The target was an acyl carrier protein from Streptomycetaceae: MTDTYDVIRSVLTTTFRIPDDEISPERTLEQLELDSLALAEFALILQERLEVRVDEEHATRATTLAQVTEHLDTLRAQSVTTP

The starting binder was an antibody Fv: VH: QVQLVQSGAEVKKPGASVKVSCKGSGYNFIVYQVHWVRQAPGQRLEWIGEILPLRGRAYYNQKFKGRVTLTVDISASTAYMELSSLRSEDTAVYYCARADLVDGKYPTLTVWGQGTLVTVSS VL: DVVMTQSPLSLPVTPGEPASISCRSSQSLLDSYGYTLLNWYLQKPGQSPQLLIYGASNRASGVPDRFSGSGSGTDFTLKISRVEAEDVGVYYCMQFLQSPYTFGQGTKVEIK

This is the structural model for those sequences.
């Protein structure tokens, strides 16, 4: 299973062209200067690549990348529990 | 299987434009970047630019100074590269390639189209 | 732009013998997370490039274990432990760290 933070970081660098030295777990979505459209696009991309349904109520502009990672890890664990 | 199929070879005169298509299949087309790379005879591969279909946002190698336009038609799962003001040095094979995040860590051009030869001659 | 320099540019080999290709970048290809964004491609005659190695040292799916990549920072090597006839073609290193993404000149491997 791919590492959630690695996917987040790579999408931010390759898709949103954020310099990789400006990305760290403690950075907030606001500090990355993603506008509301970019945040919606980011959520959609993560949803598709991580195969989860992203609840936008957990991703505010004050949310850190560590918190996004933690939330997505929880969602990924829930989607795997269907044996 | 992930597959990229490009349009056929083109012969153009200097000053004309060419539009090459790249149809993607076997994956969710809108959330993966399509990159364009060319190879002139006997020369190295050269990156032209990329586009994310979801955003319609393209990024270009400055070398092409506004002569290149990348677009997508999401309903057709097709990316396009248009190169204008053609010169003889634009004679090359033009490739599209899909970017992937291998192992969740390494952005990489993993799947390539078959290439489209564009010949520019007077 | 990050300049990628390969050597040798031509490499005639005897089947069954090893081959080694060098790639040097004008700046480090290590990202801030410790991943090296250096890839190797093979372009067989008349074909599009195919991925061999990603992250400097990881074999892509379906690539035989006679291919191996090594190196870090600015100096990288692709090795073929025993060259086979199907290995002929042009090998390219590519950096995917910094736009514009750039390739080496290519190393033409052919059977002598």
């Amino acid at each position: 299973m791919t590492d959630t933070y690695d996917v987040i970081r790579s999408v931010l660098t390759t898709t949103f062209r954020i310099p990789d030295d400006e990305i760290s777990p403690e950075r907030t979505l606001e500090q990355l200067e993603l506008d509301s459209l970019a945040l919606a696009e980011f959520a959609l991309i993560l949803q598709e690549r991580l195969e989860v349904r992203v609840d936008e109520e957990h991703a505010t502009r004050a949310t850190t990348l560590a918190q996004v990672t933690e939330h997505l890890d929880t969602l990924r664990a829930q989607s795997v529990t269907t044996p | 299987q992930v597959q990229l199929v490009q349009s056929g070879a083109e012969v153009k005169k200097p000053g004309a434009s060419v539009k090459v298509s790249c149809k993607g299949s076997g994956y969710n087309f809108i959330v993966y970047q399509v990159h364009w790379v060319r190879q002139a005879p006997g020369q190295r591969l050269e990156w032209i630019g990329e586009i994310l279909p979801l955003r319609g946002r393209a990024y270009y190698n400055q070398k092409f100074k506004g002569r290149v336009t990348l677009t997508v038609d999401i309903s057709a799962s097709t990316a396009y590269m248009e190169l204008s003001s053609l010169r003889s040095e634009d004679t090359a094979v033009y490739y599209c390639a899909r970017a992937d995040l291998v192992d969740g860590k390494y952005p990489t051009l993993t799947v390539w189209g078959q290439g489209t030869l564009v010949t520019v001659s007077s | 732009d990050v300049v990628m320099t390969q050597s040798p540019l031509s490499l005639p080999v005897t089947p069954g013998e090893p081959a080694s290709i060098s790639c040097r970048s004008s700046q480090s290809l290590l990202d801030s997370y410790g991943y090296t964004l250096l890839n190797w491609y093979l372009q067989k005659p008349g074909q599009s490039p195919q991925l061999l190695i990603y992250g400097a040292s990881n074999r892509a799916s379906g690539v035989p274990d006679r291919f191996s990549g090594s190196g870090s920072g600015t100096d990288f090597t692709l090795k073929i432990s025993r060259v086979e006839a199907e290995d002929v073609g042009v090998y390219y290193c590519m950096q995917f760290l910094q736009s514009p993404y750039t390739f080496g000149q290519g190393t033409k491997v052919e059977i002598k």

The site was mostly helical, taking in residues from Asp6 to Ile23 and from Asp35 to Arg49. Binder residues carry H: or L: for the heavy or light chain, numbered sequentially along each, and target residues have no prefix. All structures and effects on binding were computed, and none was tested experimentally.

The first candidate had histidine in place of L:Tyr35, which hydrogen-bonded to Asp6 and lay against Arg9. With histidine installed, the binder was predicted to be superior, and it became the running best. The smaller ring only grazed Asp6, so the contacts did not explain the gain.

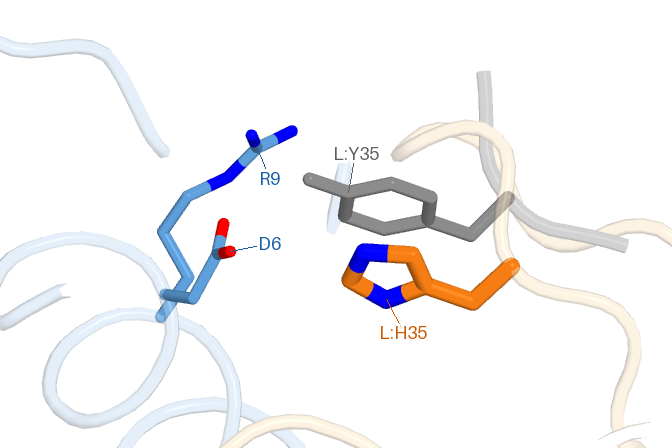
Histidine (orange) in place of L:Tyr35 (gray), with target residues Asp6 and Arg9 in blue. Only one of the repeated predictions is pictured each time, with dashes for its possible hydrogen bonds; some don't hold up in repeat predictions, and the text doesn't count them.

Next came alanine in place of H:Gly104, whose backbone hydrogen-bonded to that of Val7. As a result, predicted affinity was lost. Alanine brushed Asp6, Val7 and Ser10 without making that bond, which may depend on glycine's flexibility.

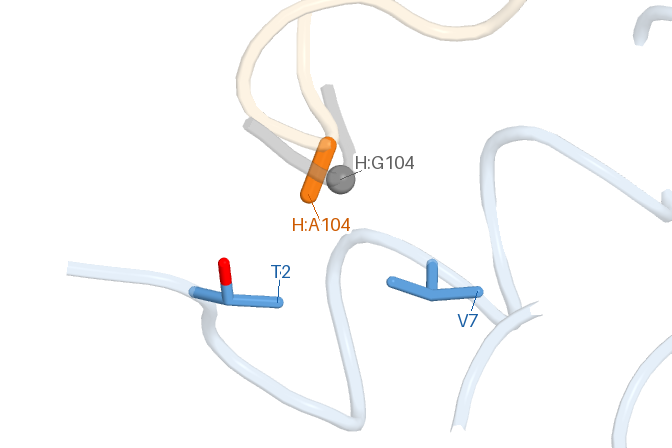
Alanine in place of H:Gly104, near Thr2 and Val7.

The third candidate put arginine in place of H:Leu54, which rested on Glu41 and Ile45, and histidine in place of H:Tyr59, which lay against Arg17. The prediction: a far worse binder. No reliable complex emerged, and the pair alone could not show which edit was responsible.

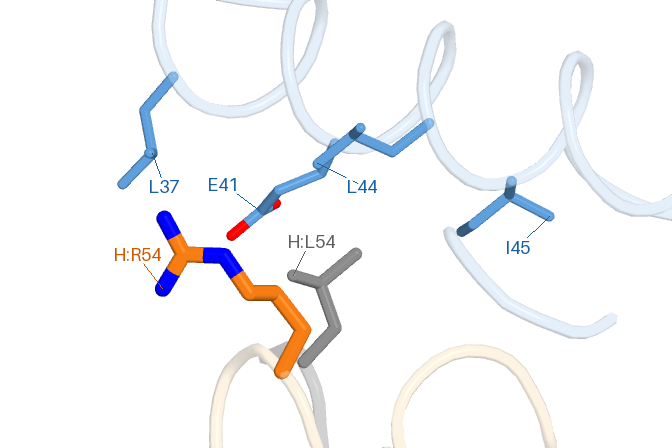
Arginine in place of H:Leu54, laid onto the earlier pose near Glu41, Leu44 and Ile45.

Histidine in place of H:Tyr59, Arg17's neighbor, was then paired with glutamine in place of L:Ser32, which hydrogen-bonded to Asp20. With both installed, the modeled binder was inferior to the running best. Each new side chain hydrogen-bonded to its predecessor's partner, but the bond between H:Gly104 and Val7 disappeared again, a possible cause.

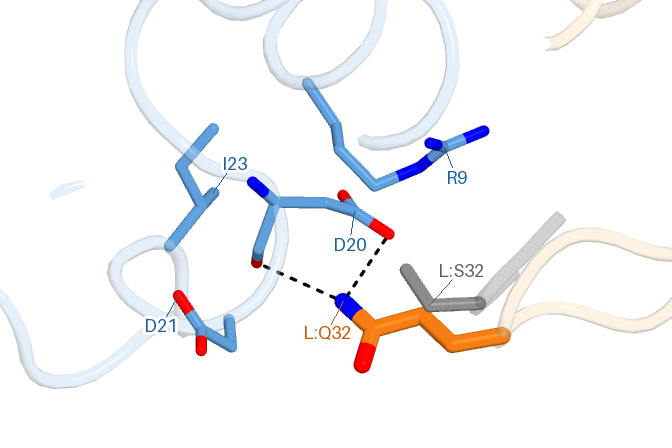
Glutamine in place of L:Ser32, near Arg9 and Asp20.

Another candidate had lysine in place of H:Leu52, which skimmed Thr15 and Ile45, and asparagine in place of L:Tyr33, which leaned on Arg9 and Asp20. These edits cost a great deal of predicted affinity. The binder could not be placed with confidence; a buried charge or the missing ring might have been to blame.

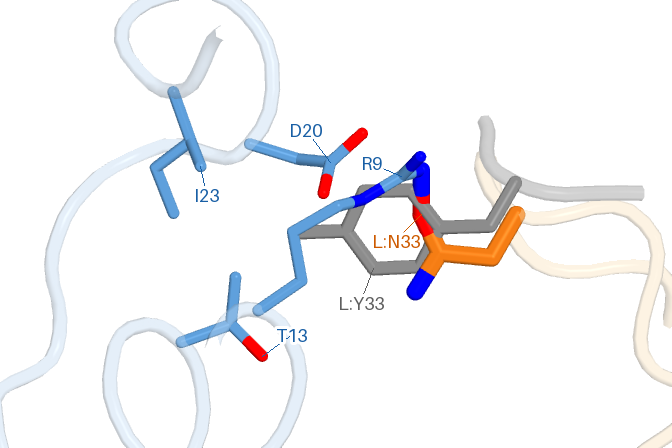
Asparagine in place of L:Tyr33, near Arg9, Asp20 and Ile23.

Then came tryptophan in place of H:Tyr32, which hydrogen-bonded to Glu48 and pressed against it and Arg49. The computed result: a much worse binder. No dependable pose was found. Tryptophan is bulkier and lacks the hydroxyl, and either difference could have mattered.

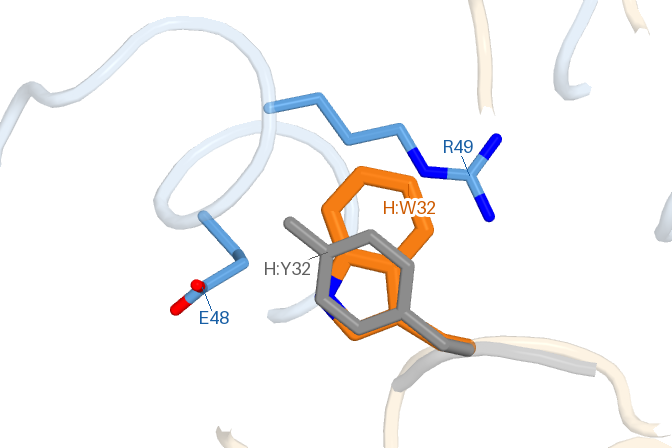
Tryptophan in place of H:Tyr32, near Glu48 and Arg49.

Arginine in place of H:Leu54, the leucine against Glu41 and Ile45, was next tried alone. With it installed, the binder was predicted to be far inferior. The pose was again uncertain, so this edit was damaging by itself. Despite the nearby glutamate, the spot seemed to prefer a nonpolar side chain.

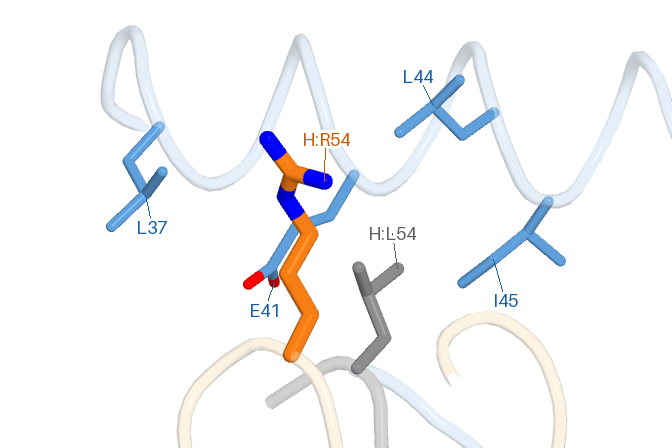
Arginine in place of H:Leu54, near Leu37, Glu41, Leu44 and Ile45.

The eighth candidate had isoleucine in place of H:Leu52, lightly touching Thr15 and Ile45, and glutamate in place of H:Tyr59, beside Arg17. As a result, computed affinity fell steeply. Glutamate might have paired with the arginine, but there was no trustworthy complex to inspect, and the two effects could not be separated.

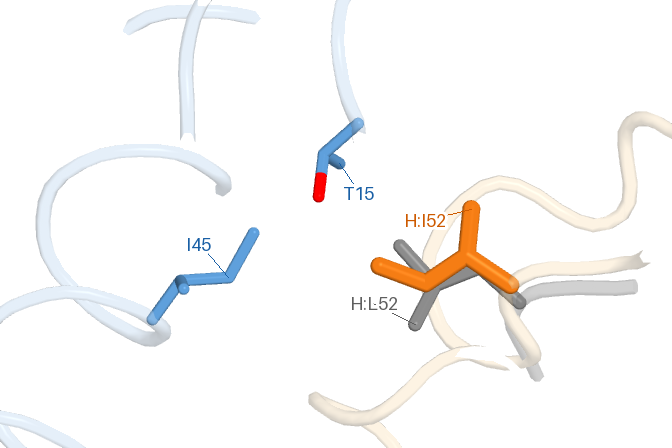
Isoleucine in place of H:Leu52, near Thr15 and Ile45.

Next was leucine in place of H:Gln33, which hydrogen-bonded to Thr15 and the backbone of Thr14. The prediction: a better binder, and the new running best. Leucine made only glancing contact with those threonines. H:Leu52 settled against Thr15, while H:Leu54 left Ile45 and H:Leu101 left Val7. Perhaps leucine was cheaper to shield from water than a polar amide.

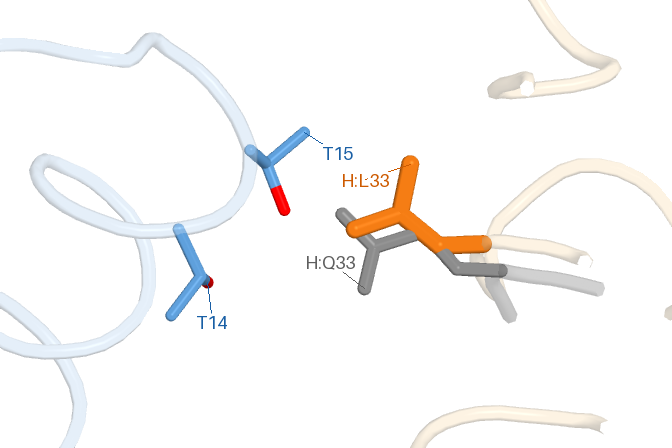
Leucine in place of H:Gln33, near Thr14 and Thr15.

On that background came asparagine in place of L:Asp31, which formed a salt bridge with Arg9 but sat near the like-charged Asp20. With asparagine installed, the modeled binder was roughly equivalent, and the edit was not kept. The amide just reached Asp20, and the salt bridge vanished, as did a hydrogen bond that L:His35 had been making to Arg9. Lost attraction may have offset relieved repulsion.

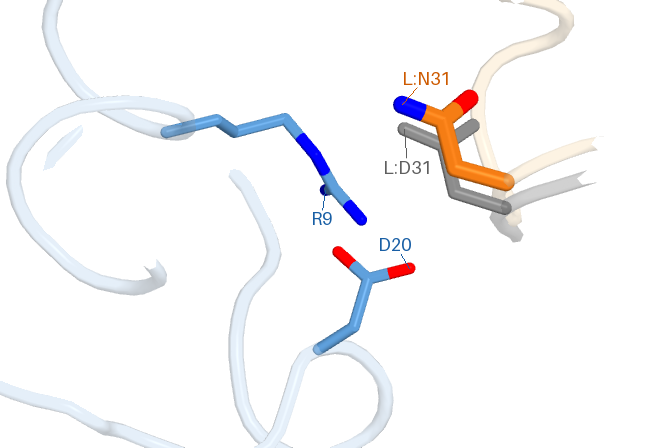
Asparagine in place of L:Asp31, near Arg9 and Asp20.

The next candidate put threonine in place of H:Leu33, which grazed Thr14 and Thr15, and tryptophan in place of L:Tyr33, which lay on Arg9 and hydrogen-bonded to the backbones of Asp20 and Ile23. Much predicted affinity was lost as a result. Threonine made no lasting contact, while tryptophan covered the tyrosine's partners without those bonds. Arg9 lost its links to L:Asp31 and L:His35, a plausible cost, though neither edit was isolated.

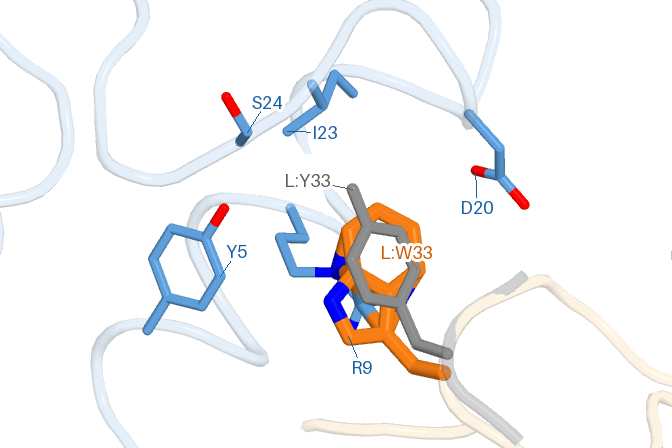
Tryptophan in place of L:Tyr33, near Arg9, Asp20 and Ile23.

Phenylalanine in place of L:Tyr33 removed only the hydroxyl from that same residue beside Arg9, Asp20 and Ile23. The computed result: essentially no change in binding, so tyrosine stayed. The ring still rested against these partners, suggesting that its fit mattered more than the hydrogen bonds.

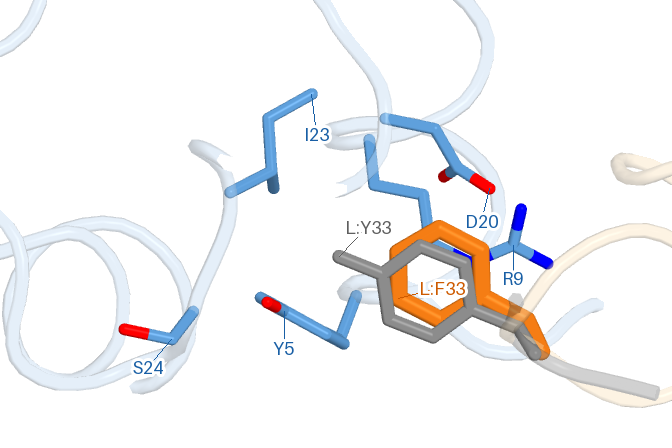
Phenylalanine in place of L:Tyr33, near Arg9, Asp20 and Ile23.

Then came tyrosine in place of H:Arg55, which was salt-bridged to Glu41, and aspartate in place of L:Ser99, which scarcely reached Arg17. With both installed, the binder was predicted to be superior and became the running best. Tyrosine lay across Leu37 and Glu41, aspartate formed a salt bridge with Arg17, and H:Arg57 gained contact with Phe16. The new packing, the charge pair or both may have helped.

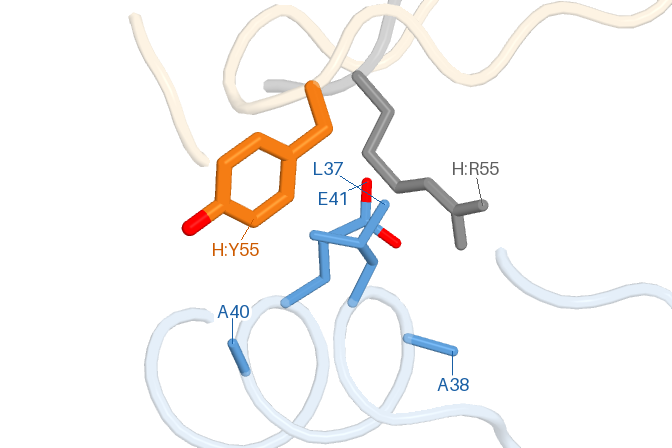
Tyrosine in place of H:Arg55, near Leu37 and Glu41.

The following candidate had tyrosine in place of H:Leu101, which sat against Ser10. As a result, modeled affinity dropped sharply. Tyrosine touched Ser10, Val11, Thr14 and Arg49 and hydrogen-bonded to Thr14. These added contacts did not explain the loss, although the ring may have crowded the site.

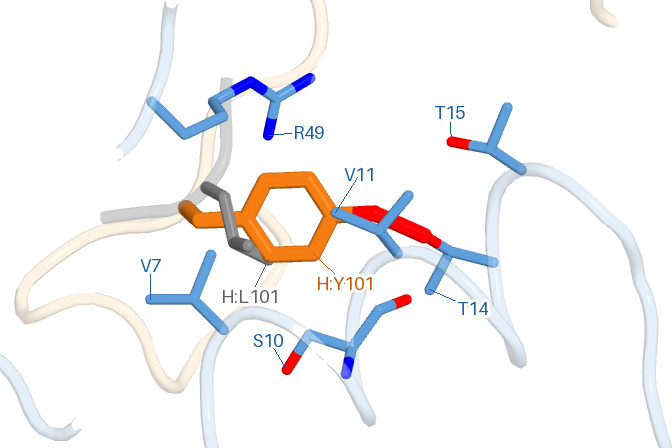
Tyrosine in place of H:Leu101, near Ser10, Val11, Thr14 and Arg49.

Next were glutamate in place of H:Tyr32, which engaged Glu48 and Arg49, and phenylalanine in place of H:Tyr55, on Leu37 and Glu41. The prediction: a far worse binder. Phenylalanine preserved the contacts, whereas glutamate bridged to Arg49 but gave up Glu48, and H:Val31 came off Leu44 and Ile45. That pointed toward the glutamate without proving it responsible.

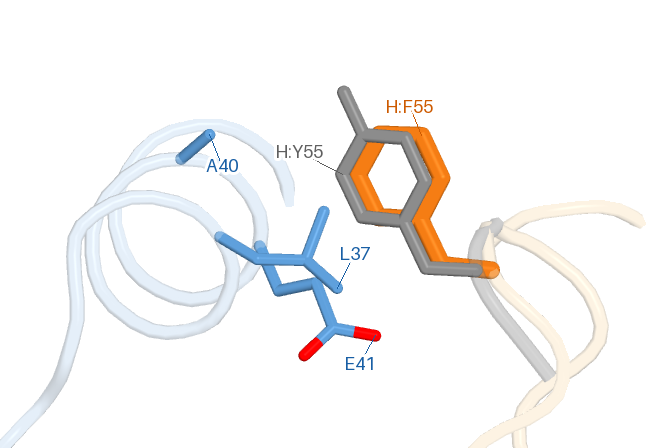
Phenylalanine in place of H:Tyr55, near Leu37 and Glu41.

Another candidate put leucine in place of H:Val31, nestled against Leu44, Ile45 and Glu48, and tyrosine in place of H:Arg57, which touched Thr15 and Phe16 and was salt-bridged to Glu41. With these installed, the binder was expected to be far inferior. Leucine retained valine's partners and added a backbone hydrogen bond to Arg49, but tyrosine found no stable contact. The missing salt bridge may have hurt, as may the loss of neighboring contacts with Leu44, Ile45 and Glu48.

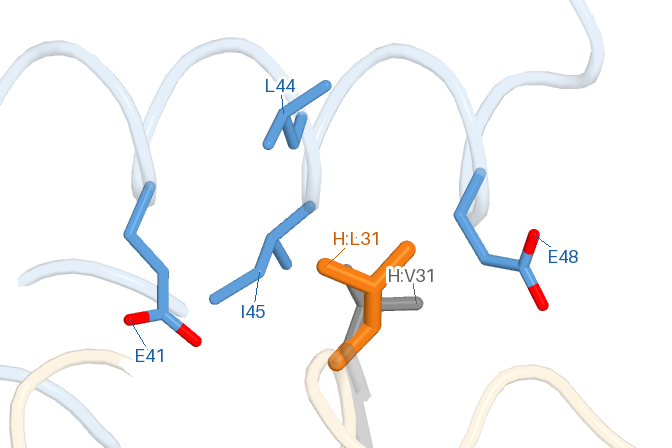
Leucine in place of H:Val31, near Leu44, Ile45 and Glu48.

Phenylalanine in place of H:Leu52, by then against Glu41 and Ile45, came with serine in place of L:Asp99, the salt-bridge partner of Arg17. Together they cost much of the predicted affinity. No credible pose emerged. Since earlier designs had accommodated the serine, the bulky ring was the likelier cause.

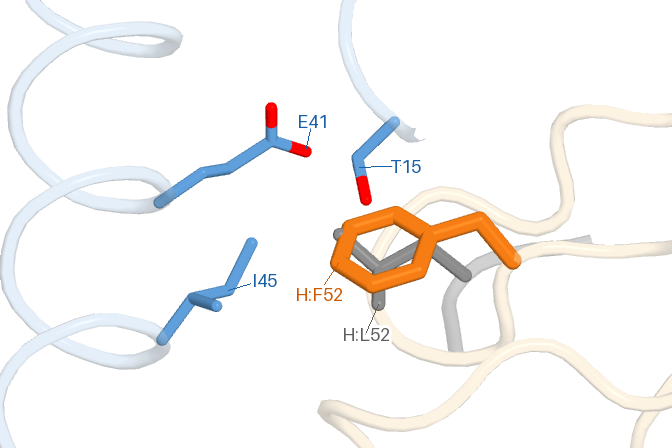
Phenylalanine in place of H:Leu52, near Thr15, Glu41 and Ile45.

The best design overall carried L:His35, H:Leu33, H:Tyr55 and L:Asp99. Its interface was modeled confidently, and it was predicted to bind far better than the start: VH: QVQLVQSGAEVKKPGASVKVSCKGSGYNFIVYLVHWVRQAPGQRLEWIGEILPLYGRAYYNQKFKGRVTLTVDISASTAYMELSSLRSEDTAVYYCARADLVDGKYPTLTVWGQGTLVTVSS VL: DVVMTQSPLSLPVTPGEPASISCRSSQSLLDSYGHTLLNWYLQKPGQSPQLLIYGASNRASGVPDRFSGSGSGTDFTLKISRVEAEDVGVYYCMQFLQDPYTFGQGTKVEIK

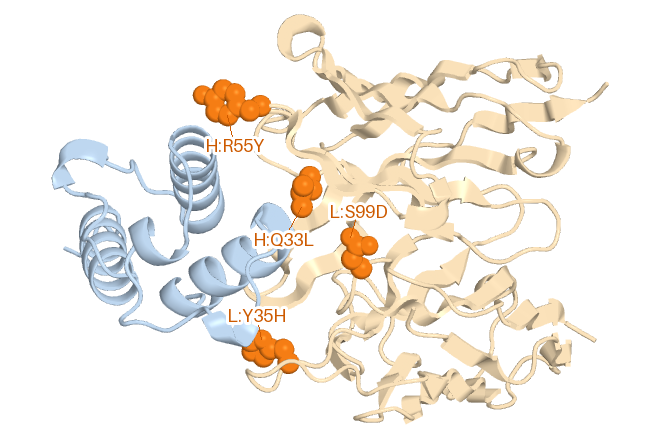
The final complex, with the target pale blue, the binder pale orange and the changed side chains as orange spheres.

So what did this target want? Along the helix from Leu37 to Arg49, the predictions favored modest aliphatic side chains at H:Val31, H:Leu52 and H:Leu54, flanked by the rings of H:Tyr32 and H:Tyr55. The favored design also matched charges, with H:Arg57 facing Glu41, and H:Glu50 and L:Asp99 facing Arg17 alongside H:Tyr59. Across the rest of the site, the predictions preferred glycine at H:104, leucines at H:33 and H:101, histidine at L:35, and tyrosine or phenylalanine at L:33.

They argued against arginine at H:54, larger residues at H:32, H:101 and H:104 and, from paired edits only, disturbing H:Leu52. Extra contacts or hydrogen bonds alone were a poor guide to predicted binding.